Design review of a minibinder against a Megasphaera DUF192 domain-containing protein

A tryptophan stands out at this site on the DUF192 domain-containing protein from Megasphaera. It sits in a loop leading into a strand, and a second loop nearby supplies a pair of phenylalanines. The binder has 89 residues, arranged as helices and a short strand. All structures here are computed, and every reported gain, loss or tie is an estimate rather than a measurement.

Target sequence: MKQICAVHAAGKPEVRLYVADSFWERLRGLLGTRQLPARTGLLLKHCNSIHMFFMHYGIDVVYVDKHFRIVKLVQNLRPWQISGCLKAVHTIEVPVGTIAAMGWKLQEPLFL

Starting binder sequence: QLAELARLFVEIHRRVRRRARQDGDEDDFIFDFAGEEEELDEEDQEIIALARELIRRVRRQGGRPFRQIFRAFRGFGNPEAIEAFLEAQ

Folding the sequences together gives this model.
């Protein structure tokens, strides 16, 4: 709970992000069984690839560079998949449908 | 036992990254370990075999606590961070 930020693209709704670190480990039970609420997500700092082993639901994934500019969008990354973007600096995980609902597009900056 | 799982996890990640580079997809990749594969090359089949072995070992050795640990540890872009995280468990 100690590290939370919010991001938004210009003229689009805000999404609250929990920062994935030791606090994220304490939330793991909740994340392993149910999707996060709408307009929330996880920020994985200094991470350019993720896995879905043992997951029970899909997610949307947003890869950003060091300035939080979107460099890759993945909708509905399913359980038992691995995804990555080698030029990304950070990874953002959000509930399935968030990318479409927010209208996020490649190269769009996300403001903190 | 945990160190062996960590090495297998890191090896899967290394092979997936190498495979993506060979295809010129170094900027993005998605690898599916649960789908049916009608036309997979030998390298992809080997990666899937490693993933299945990881899953088998986690189920045999660790059960629910190990599955929860791997669900919580989502990122694996840095092998050193993966080892540090697993050693802290």
């Amino acid at each position: 709970m100690k590290q939370i930020c919010a991001v938004h693209a210009a003229g689009k709704p805000e999404v609250r992000l929990y920062v994935a670190d030791s606090f994220w480990e304490r939330l793991r039970g909740l994340l392993g069984t149910r999707q996060l609420p709408a307009r929330t997500g996880l920020l994985l700092k200094h991470c350019n690839s993720i896995h879905m082993f043992f997951m029970h639901y899909g997610i949307d994934v947003v890869y950003v560079d060091k300035h939080f500019r979107i460099v890759k969008l993945v909708q509905n990354l399913r359980p038992w998949q691995i995804s990555g973007c080698l030029k990304a600096v950070h990874t953002i995980e959000v509930p399935v449908g968030t990318i479409a609902a927010m209208g996020w597009k490649l190269q769009e900056p996300l403001f903190l | 036992q945990l160190a062996e799982l960590a090495r297998l996890f890191v090896e899967i990640h290394r092979r997936v990254r190498r495979r993506a580079r060979q295809d010129g997809d170094e900027d993005d990749f998605i690898f599916d370990f649960a789908g049916e594969e009608e036309e997979l090359d030998e390298e992809d089949q080997e990666i899937i075999a490693l993933a299945r072995e990881l899953i088998r070992r986690v189920r045999r050795q660790g059960g629910r606590p190990f599955r929860q640990i791997f669900r919580a540890f989502r990122g694996f872009g840095n092998p050193e961070a993966i080892e540090a995280f697993l050693e802290a468990q």

At the outset, the binder's strand pairs with the target's strand around Ile82, its second and third helices cover target Phe53 and Phe54, and a following loop runs along target Ser49 to His51. Each candidate makes one mutation in the incumbent, the best design up to that point.

Candidate 1. E26D shortens a binder loop glutamate that only grazes target Leu86. The predicted binding verdict is neutral, and the starting design remains the incumbent. The aspartate makes no lasting contact, while binder Phe29 trades a hydrogen bond to target Lys72 for packing on target Ile82. In this setting, the glutamate probably has little to lose.

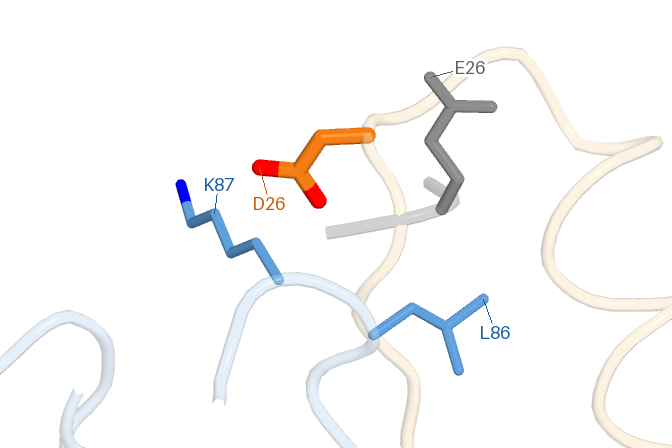
E26D near target Leu86 and Lys87, with the old side chain gray, the new one orange and target residues blue. Here and below, any dashes link polar atoms that lie close in one sampled model; the text follows the consensus of the predictions, so the two can differ.

Candidate 2. D32Y replaces an aspartate in the binder's strand that hydrogen-bonds to and rests against target Gln81. Adding it should make binding weaker, so it is dropped. No reliable pose emerges, leaving the cause uncertain, but a bulky ring may fit poorly where a small polar group meets the glutamine.

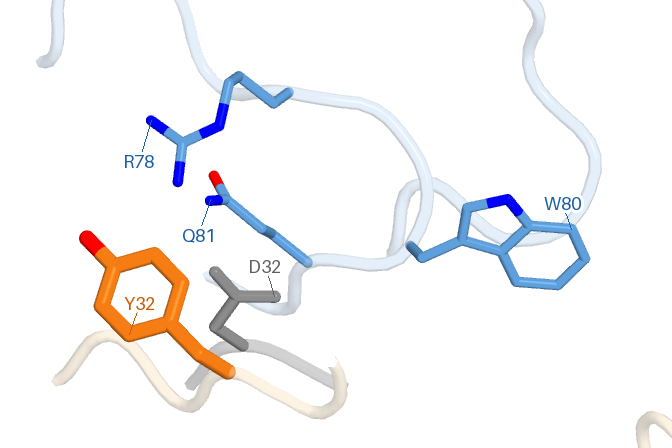
D32Y with target Arg78, Trp80 and Gln81.

Candidate 3. D28E lengthens a binder loop aspartate that leans on target Lys72. This candidate matches the incumbent in predicted binding and is not kept. The glutamate forms a salt bridge with that lysine and reaches target Cys85, but binder Phe29 loses its own hydrogen bond to the lysine. The changes may simply offset each other.

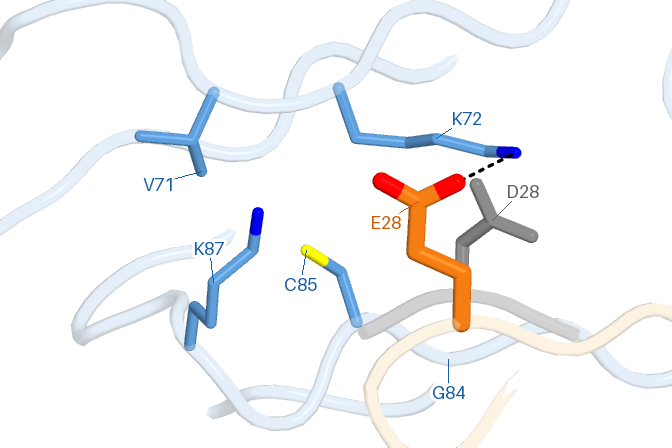
D28E with target Lys72, Cys85 and Lys87.

Candidate 4. R74Y removes a binder loop arginine that hydrogen-bonds to the backbone of target His51, lies against target Met55 and forms a salt bridge with target Glu93. The short version: likely worse binding, and the arginine stays. The complex cannot be modelled with confidence. Tyrosine lacks the charge and flexible reach that presumably let arginine serve these partners together.

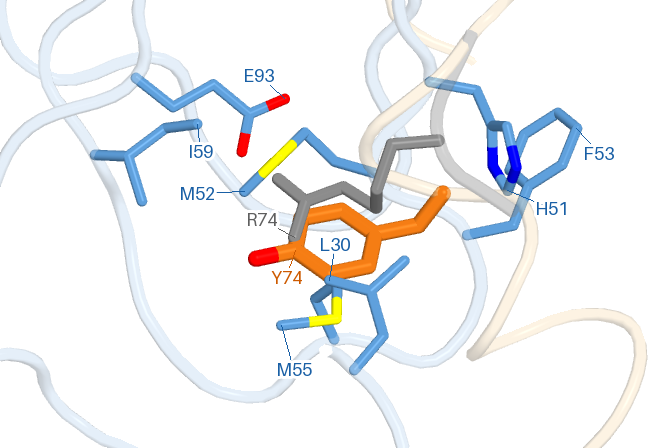
R74Y with target His51, Met55 and Glu93.

Candidate 5. F85L changes a residue in the binder's fourth helix that has no stable contact with the target. It seems not to matter for predicted binding and is set aside. Leucine also stays clear of the target, which probably explains the tie, although binder Arg74 adds packing on target Glu93.

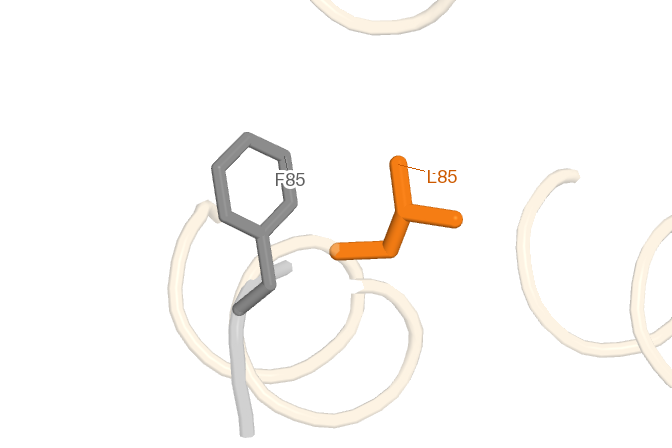
F85L with the old binder laid onto the new pose and no target residue close enough to draw.

Candidate 6. I30L moves the branch point of a binder strand side chain lying across target Gln81 and Ser83. The computed verdict is neutral, and the incumbent stands. Leucine covers the same residues, suggesting that this surface does not discriminate between the two shapes.

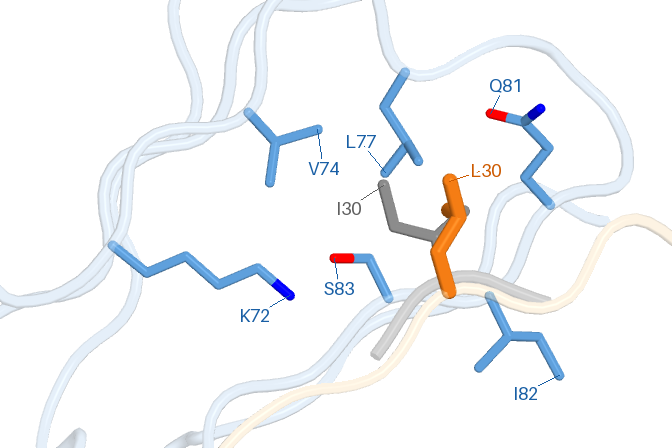
I30L with target Val74, Leu77, Gln81 and Ser83.

Candidate 7. L54A trims a leucine in the binder's second helix that sits against target Phe53. The mutation should weaken binding and is discarded. There is no dependable pose to inspect. A methyl group would probably leave the target's ring poorly covered, and it could also loosen the packing between the binder's helices.

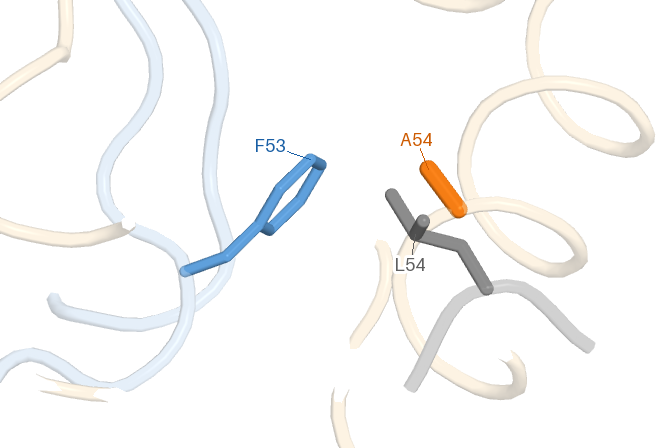
L54A with target Phe53.

Candidate 8. F29P alters a binder strand residue that lies over target Ser83 and Gly84, with its backbone hydrogen-bonded to target Gly84 and Lys72. The proline version underperforms the incumbent in predicted binding and is not adopted. Its pose is unresolved. Proline removes both the aromatic ring and the backbone NH used in strand pairing, and either loss could be responsible.

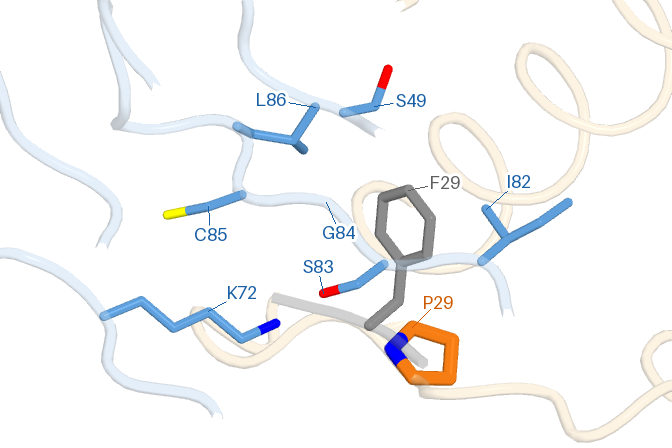
F29P with target Lys72, Ser83, Gly84 and Leu86.

Candidate 9. I30N puts a polar amide in place of the binder isoleucine resting on target Gln81 and Ser83. In short, binding is likely unchanged, and isoleucine stays. Asparagine exchanges that packing for hydrogen bonds to target Lys72 and Ser83. Taken with the leucine result, this suggests a partly exposed position where either greasy or polar contact will do.

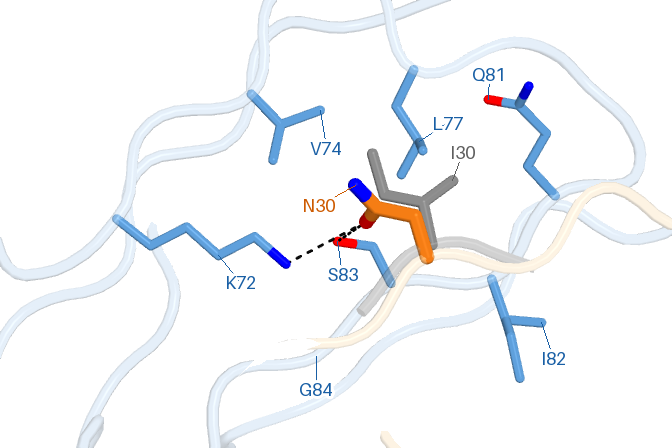
I30N with target Lys72, Gln81 and Ser83.

Candidate 10. I55R replaces an isoleucine in the binder's second helix that touches target Phe54 and Trp80. It appears to help predicted binding, and this candidate becomes the incumbent. Arginine keeps only the tryptophan contact, where its long chain and positive charge plausibly suit the indole ring. Binder Phe73 and Phe85 also reach target Glu25 and Arg26, respectively, while binder Asp27 loses a backbone bond to target Leu86, so the gain may not be purely local.

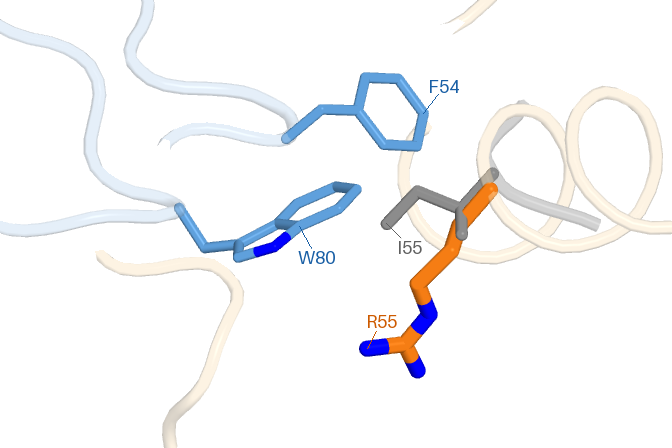
I55R with target Phe54 and Trp80.

Candidate 11. F9A strips the ring from a residue in the binder's first helix that presses on target His51. The predicted verdict is strongly favorable, and F9A joins I55R in the incumbent. Alanine merely brushes target Phe53, but binder Ile12 now packs on that ring, and binder His13 settles against target Ser49 with a hydrogen bond. The phenylalanine was probably holding the helix away from a better fit.

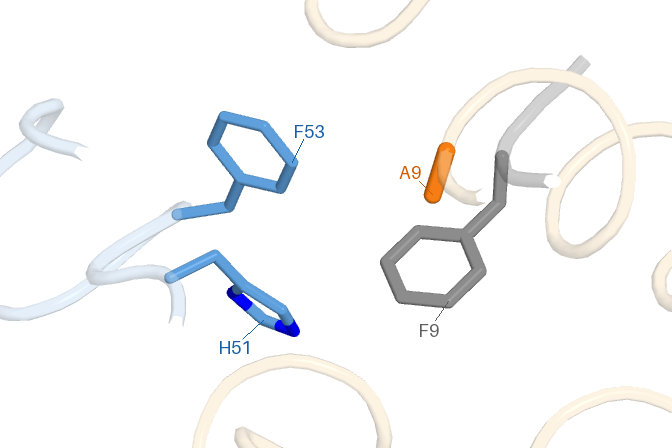
F9A with target His51 and Phe53.

Candidate 12. A34E adds an acid at a binder loop position that, in the current incumbent, has no persistent target contact. Binding should be no different, and the mutation is left out. Glutamate does lie against target Trp80, but an exposed acid probably gains little from touching an aromatic ring.

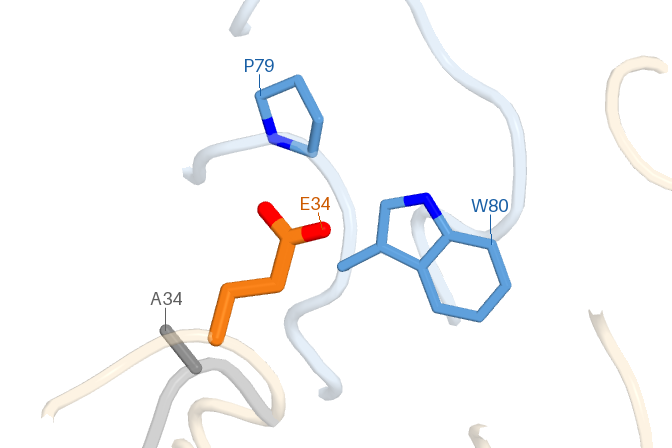
A34E with target Pro79 and Trp80.

Candidate 13. F76V shrinks a binder loop residue that covers target Ser49, Ile50, His51 and Ile82 and pairs with the Ser49 backbone. The valine version is predicted to match the incumbent, which stays. Valine only skims target Ser49 and His51. However, binder His13 takes up packing on target Ile50 and Ile82, and binder Arg17 hydrogen-bonds to target Asn48, so the first helix may be compensating.

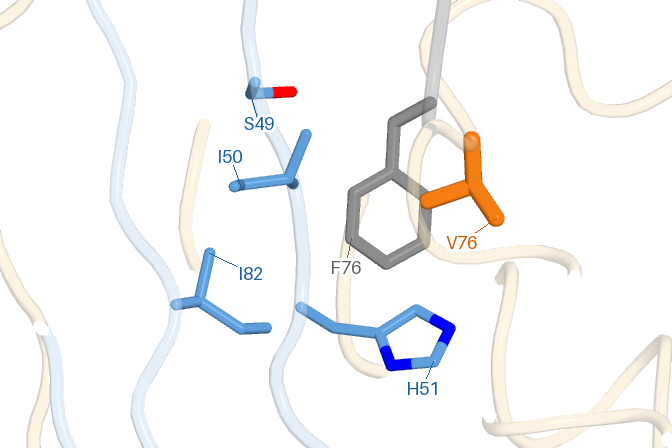
F76V with target Ser49, Ile50, His51 and Ile82.

Candidate 14. R64A removes a charge from the binder's third helix, at a position with no regular target partner. The short version: likely no change in binding, and no new incumbent. Alanine makes no contact either. Binder Arg71 loses a hydrogen bond to target His56, apparently at little cost.

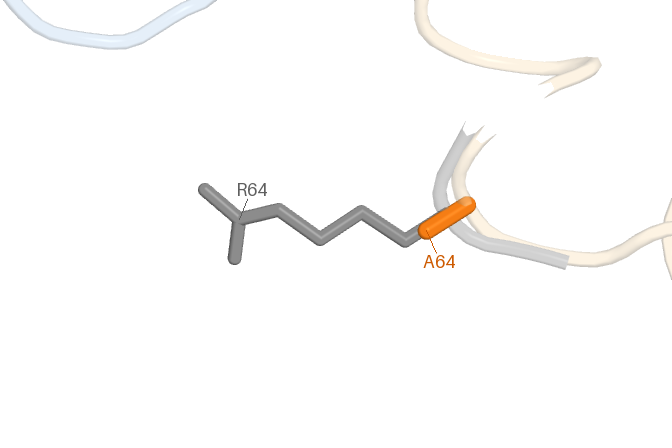
R64A, with no target residue near enough to draw.

Candidate 15. E26D returns in a different setting, since binder Glu26 now packs on target Leu86 and pairs with its backbone. Here it seems to hurt predicted binding, and it is rejected. Aspartate again holds no contact, binder Asp27 lets go of target Lys87, and binder Phe29 leaves target Leu86. The contrast with candidate 1 suggests that the longer side chain matters once this loop is seated on the target.

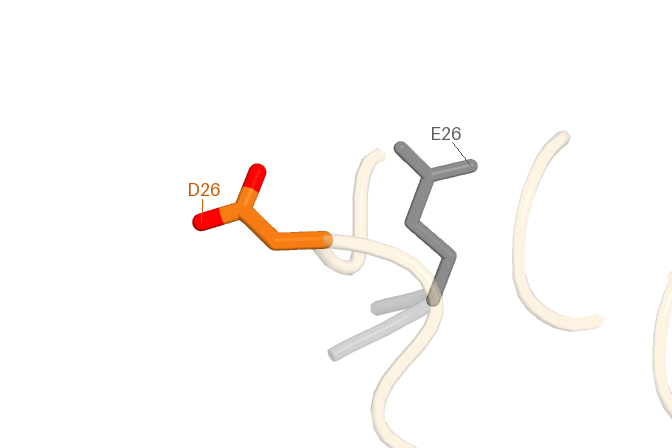
E26D with the old binder laid onto the new pose and no target residue within drawing range.

Candidate 16. D27N neutralizes a binder loop aspartate that rests on target Lys87 and hydrogen-bonds to its backbone. The computed verdict is favorable, and D27N enters the incumbent alongside F9A/I55R. Asparagine bonds to the backbones of both target Leu86 and Lys87, probably helped by an amide that can donate hydrogen bonds as well as accept them. Binder Arg21 also gains packing on target Leu86, and binder Phe76 pairs with the backbone of target Asn48.

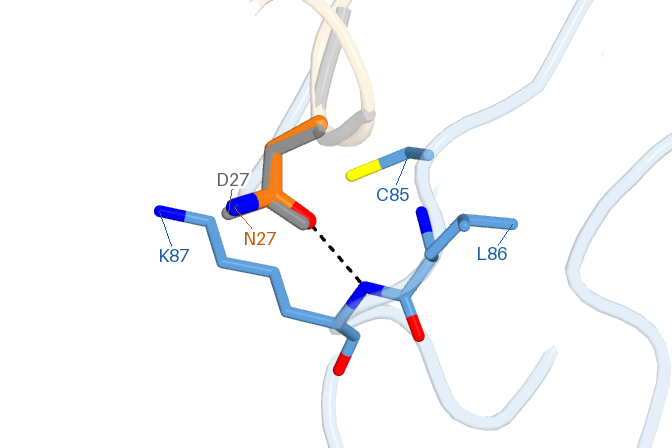
D27N with target Cys85, Leu86 and Lys87.

Candidate 17. F29Q swaps out the binder ring that now spans target Ser83, Gly84 and Leu86, above backbone bonds to target Lys72 and Gly84. It should make binding much weaker and is not carried forward. Glutamine preserves those bonds but packs only on the glycine, and binder Arg21, Asp28 and Ile30 each lose some packing. With proline also unfavorable, the ring itself looks important, probably because glycine leaves room for a broad, flat side chain.

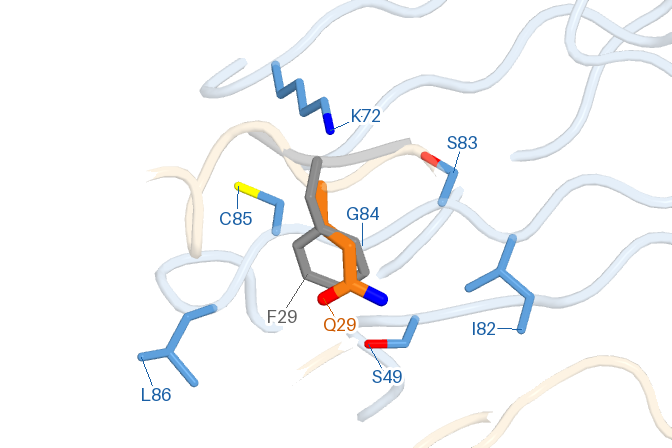
F29Q with target Lys72, Ser83, Gly84 and Leu86.

Candidate 18. R64E reverses the charge of binder Arg64, which still has no steady partner on the target. This candidate ties with the incumbent in predicted binding and does not replace it. Glutamate is equally detached. As with alanine, the position appears to lie outside the working interface.

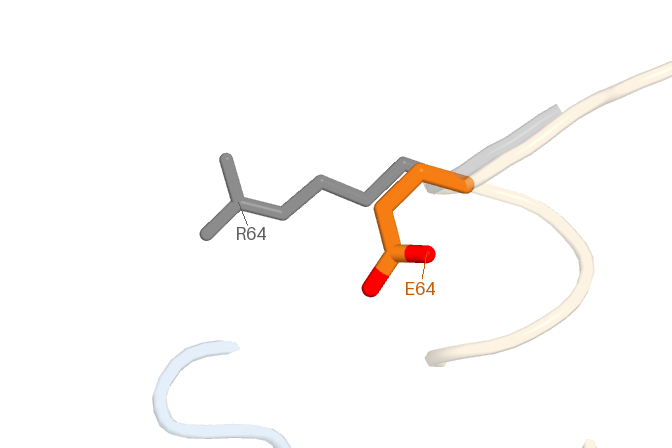
R64E, with no target residue close enough to show.

Candidate 19. F73M replaces a binder loop phenylalanine whose ring lies on target Glu25 and whose backbone hydrogen-bonds to target His51. In brief, binding is likely worse, so phenylalanine stays. Methionine keeps the hydrogen bond but loses the ring's contact. Binder Phe70 also leaves target His51, and binder Phe76 loses its backbone pairing with target Asn48 and Ser49. The rigid ring may help position the whole loop, a role that added packing from the first helix does not seem to replace.

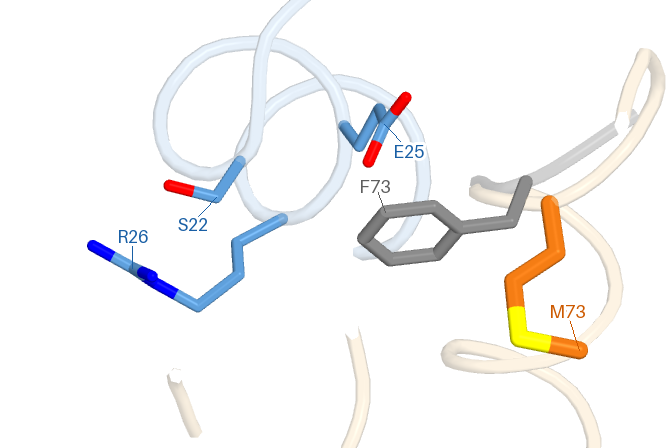
F73M with target Ser22, Glu25 and Arg26.

The best design overall is candidate 16, carrying F9A/D27N/I55R. It is predicted to bind far better than the starting design, and its interface is modelled with confidence.

Final binder sequence: QLAELARLAVEIHRRVRRRARQDGDENDFIFDFAGEEEELDEEDQEIIALARELRRRVRRQGGRPFRQIFRAFRGFGNPEAIEAFLEAQ

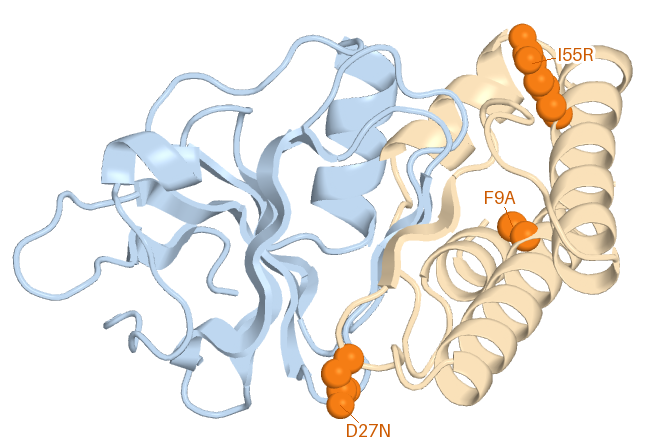
The whole final complex, with the target pale blue, the binder pale orange and side chains that differ from the start as orange spheres.

The predictions favor a binder that pairs its backbone along target Trp80 to Gly84 and lays an aromatic ring, from binder position 29, over target Ser83, Gly84 and Leu86. The preceding binder loop does best with glutamate at 26 and a neutral amide at 27, bonded to the backbone of target Leu86 and Lys87. Aspartate is preferred to tyrosine at binder position 32.

Around the target's aromatic residues, the predictions favor leucine at binder position 54 against target Phe53, and arginine at 55 against target Trp80. Binder Phe33, Val58, Arg67, Phe70 and Arg71 complete the cover of target Phe53 and Phe54, though none is tested by mutation. Near target His51, the preferred arrangement has binder Phe73 on target Glu25, binder Arg74 paired with target Glu93, and a small residue at binder position 9, which seems to let the first helix settle.

The changes to avoid, on these predictions, are bulk at binder positions 9 and 32, loss of the ring at 29 or 73, a smaller side chain at 54, loss of the arginine at 74, and shortening of 26 once its loop is engaged. Binder positions 28, 30, 34, 64, 76 and 85 tolerate the substitutions tried, with no predicted gain even where new contacts form.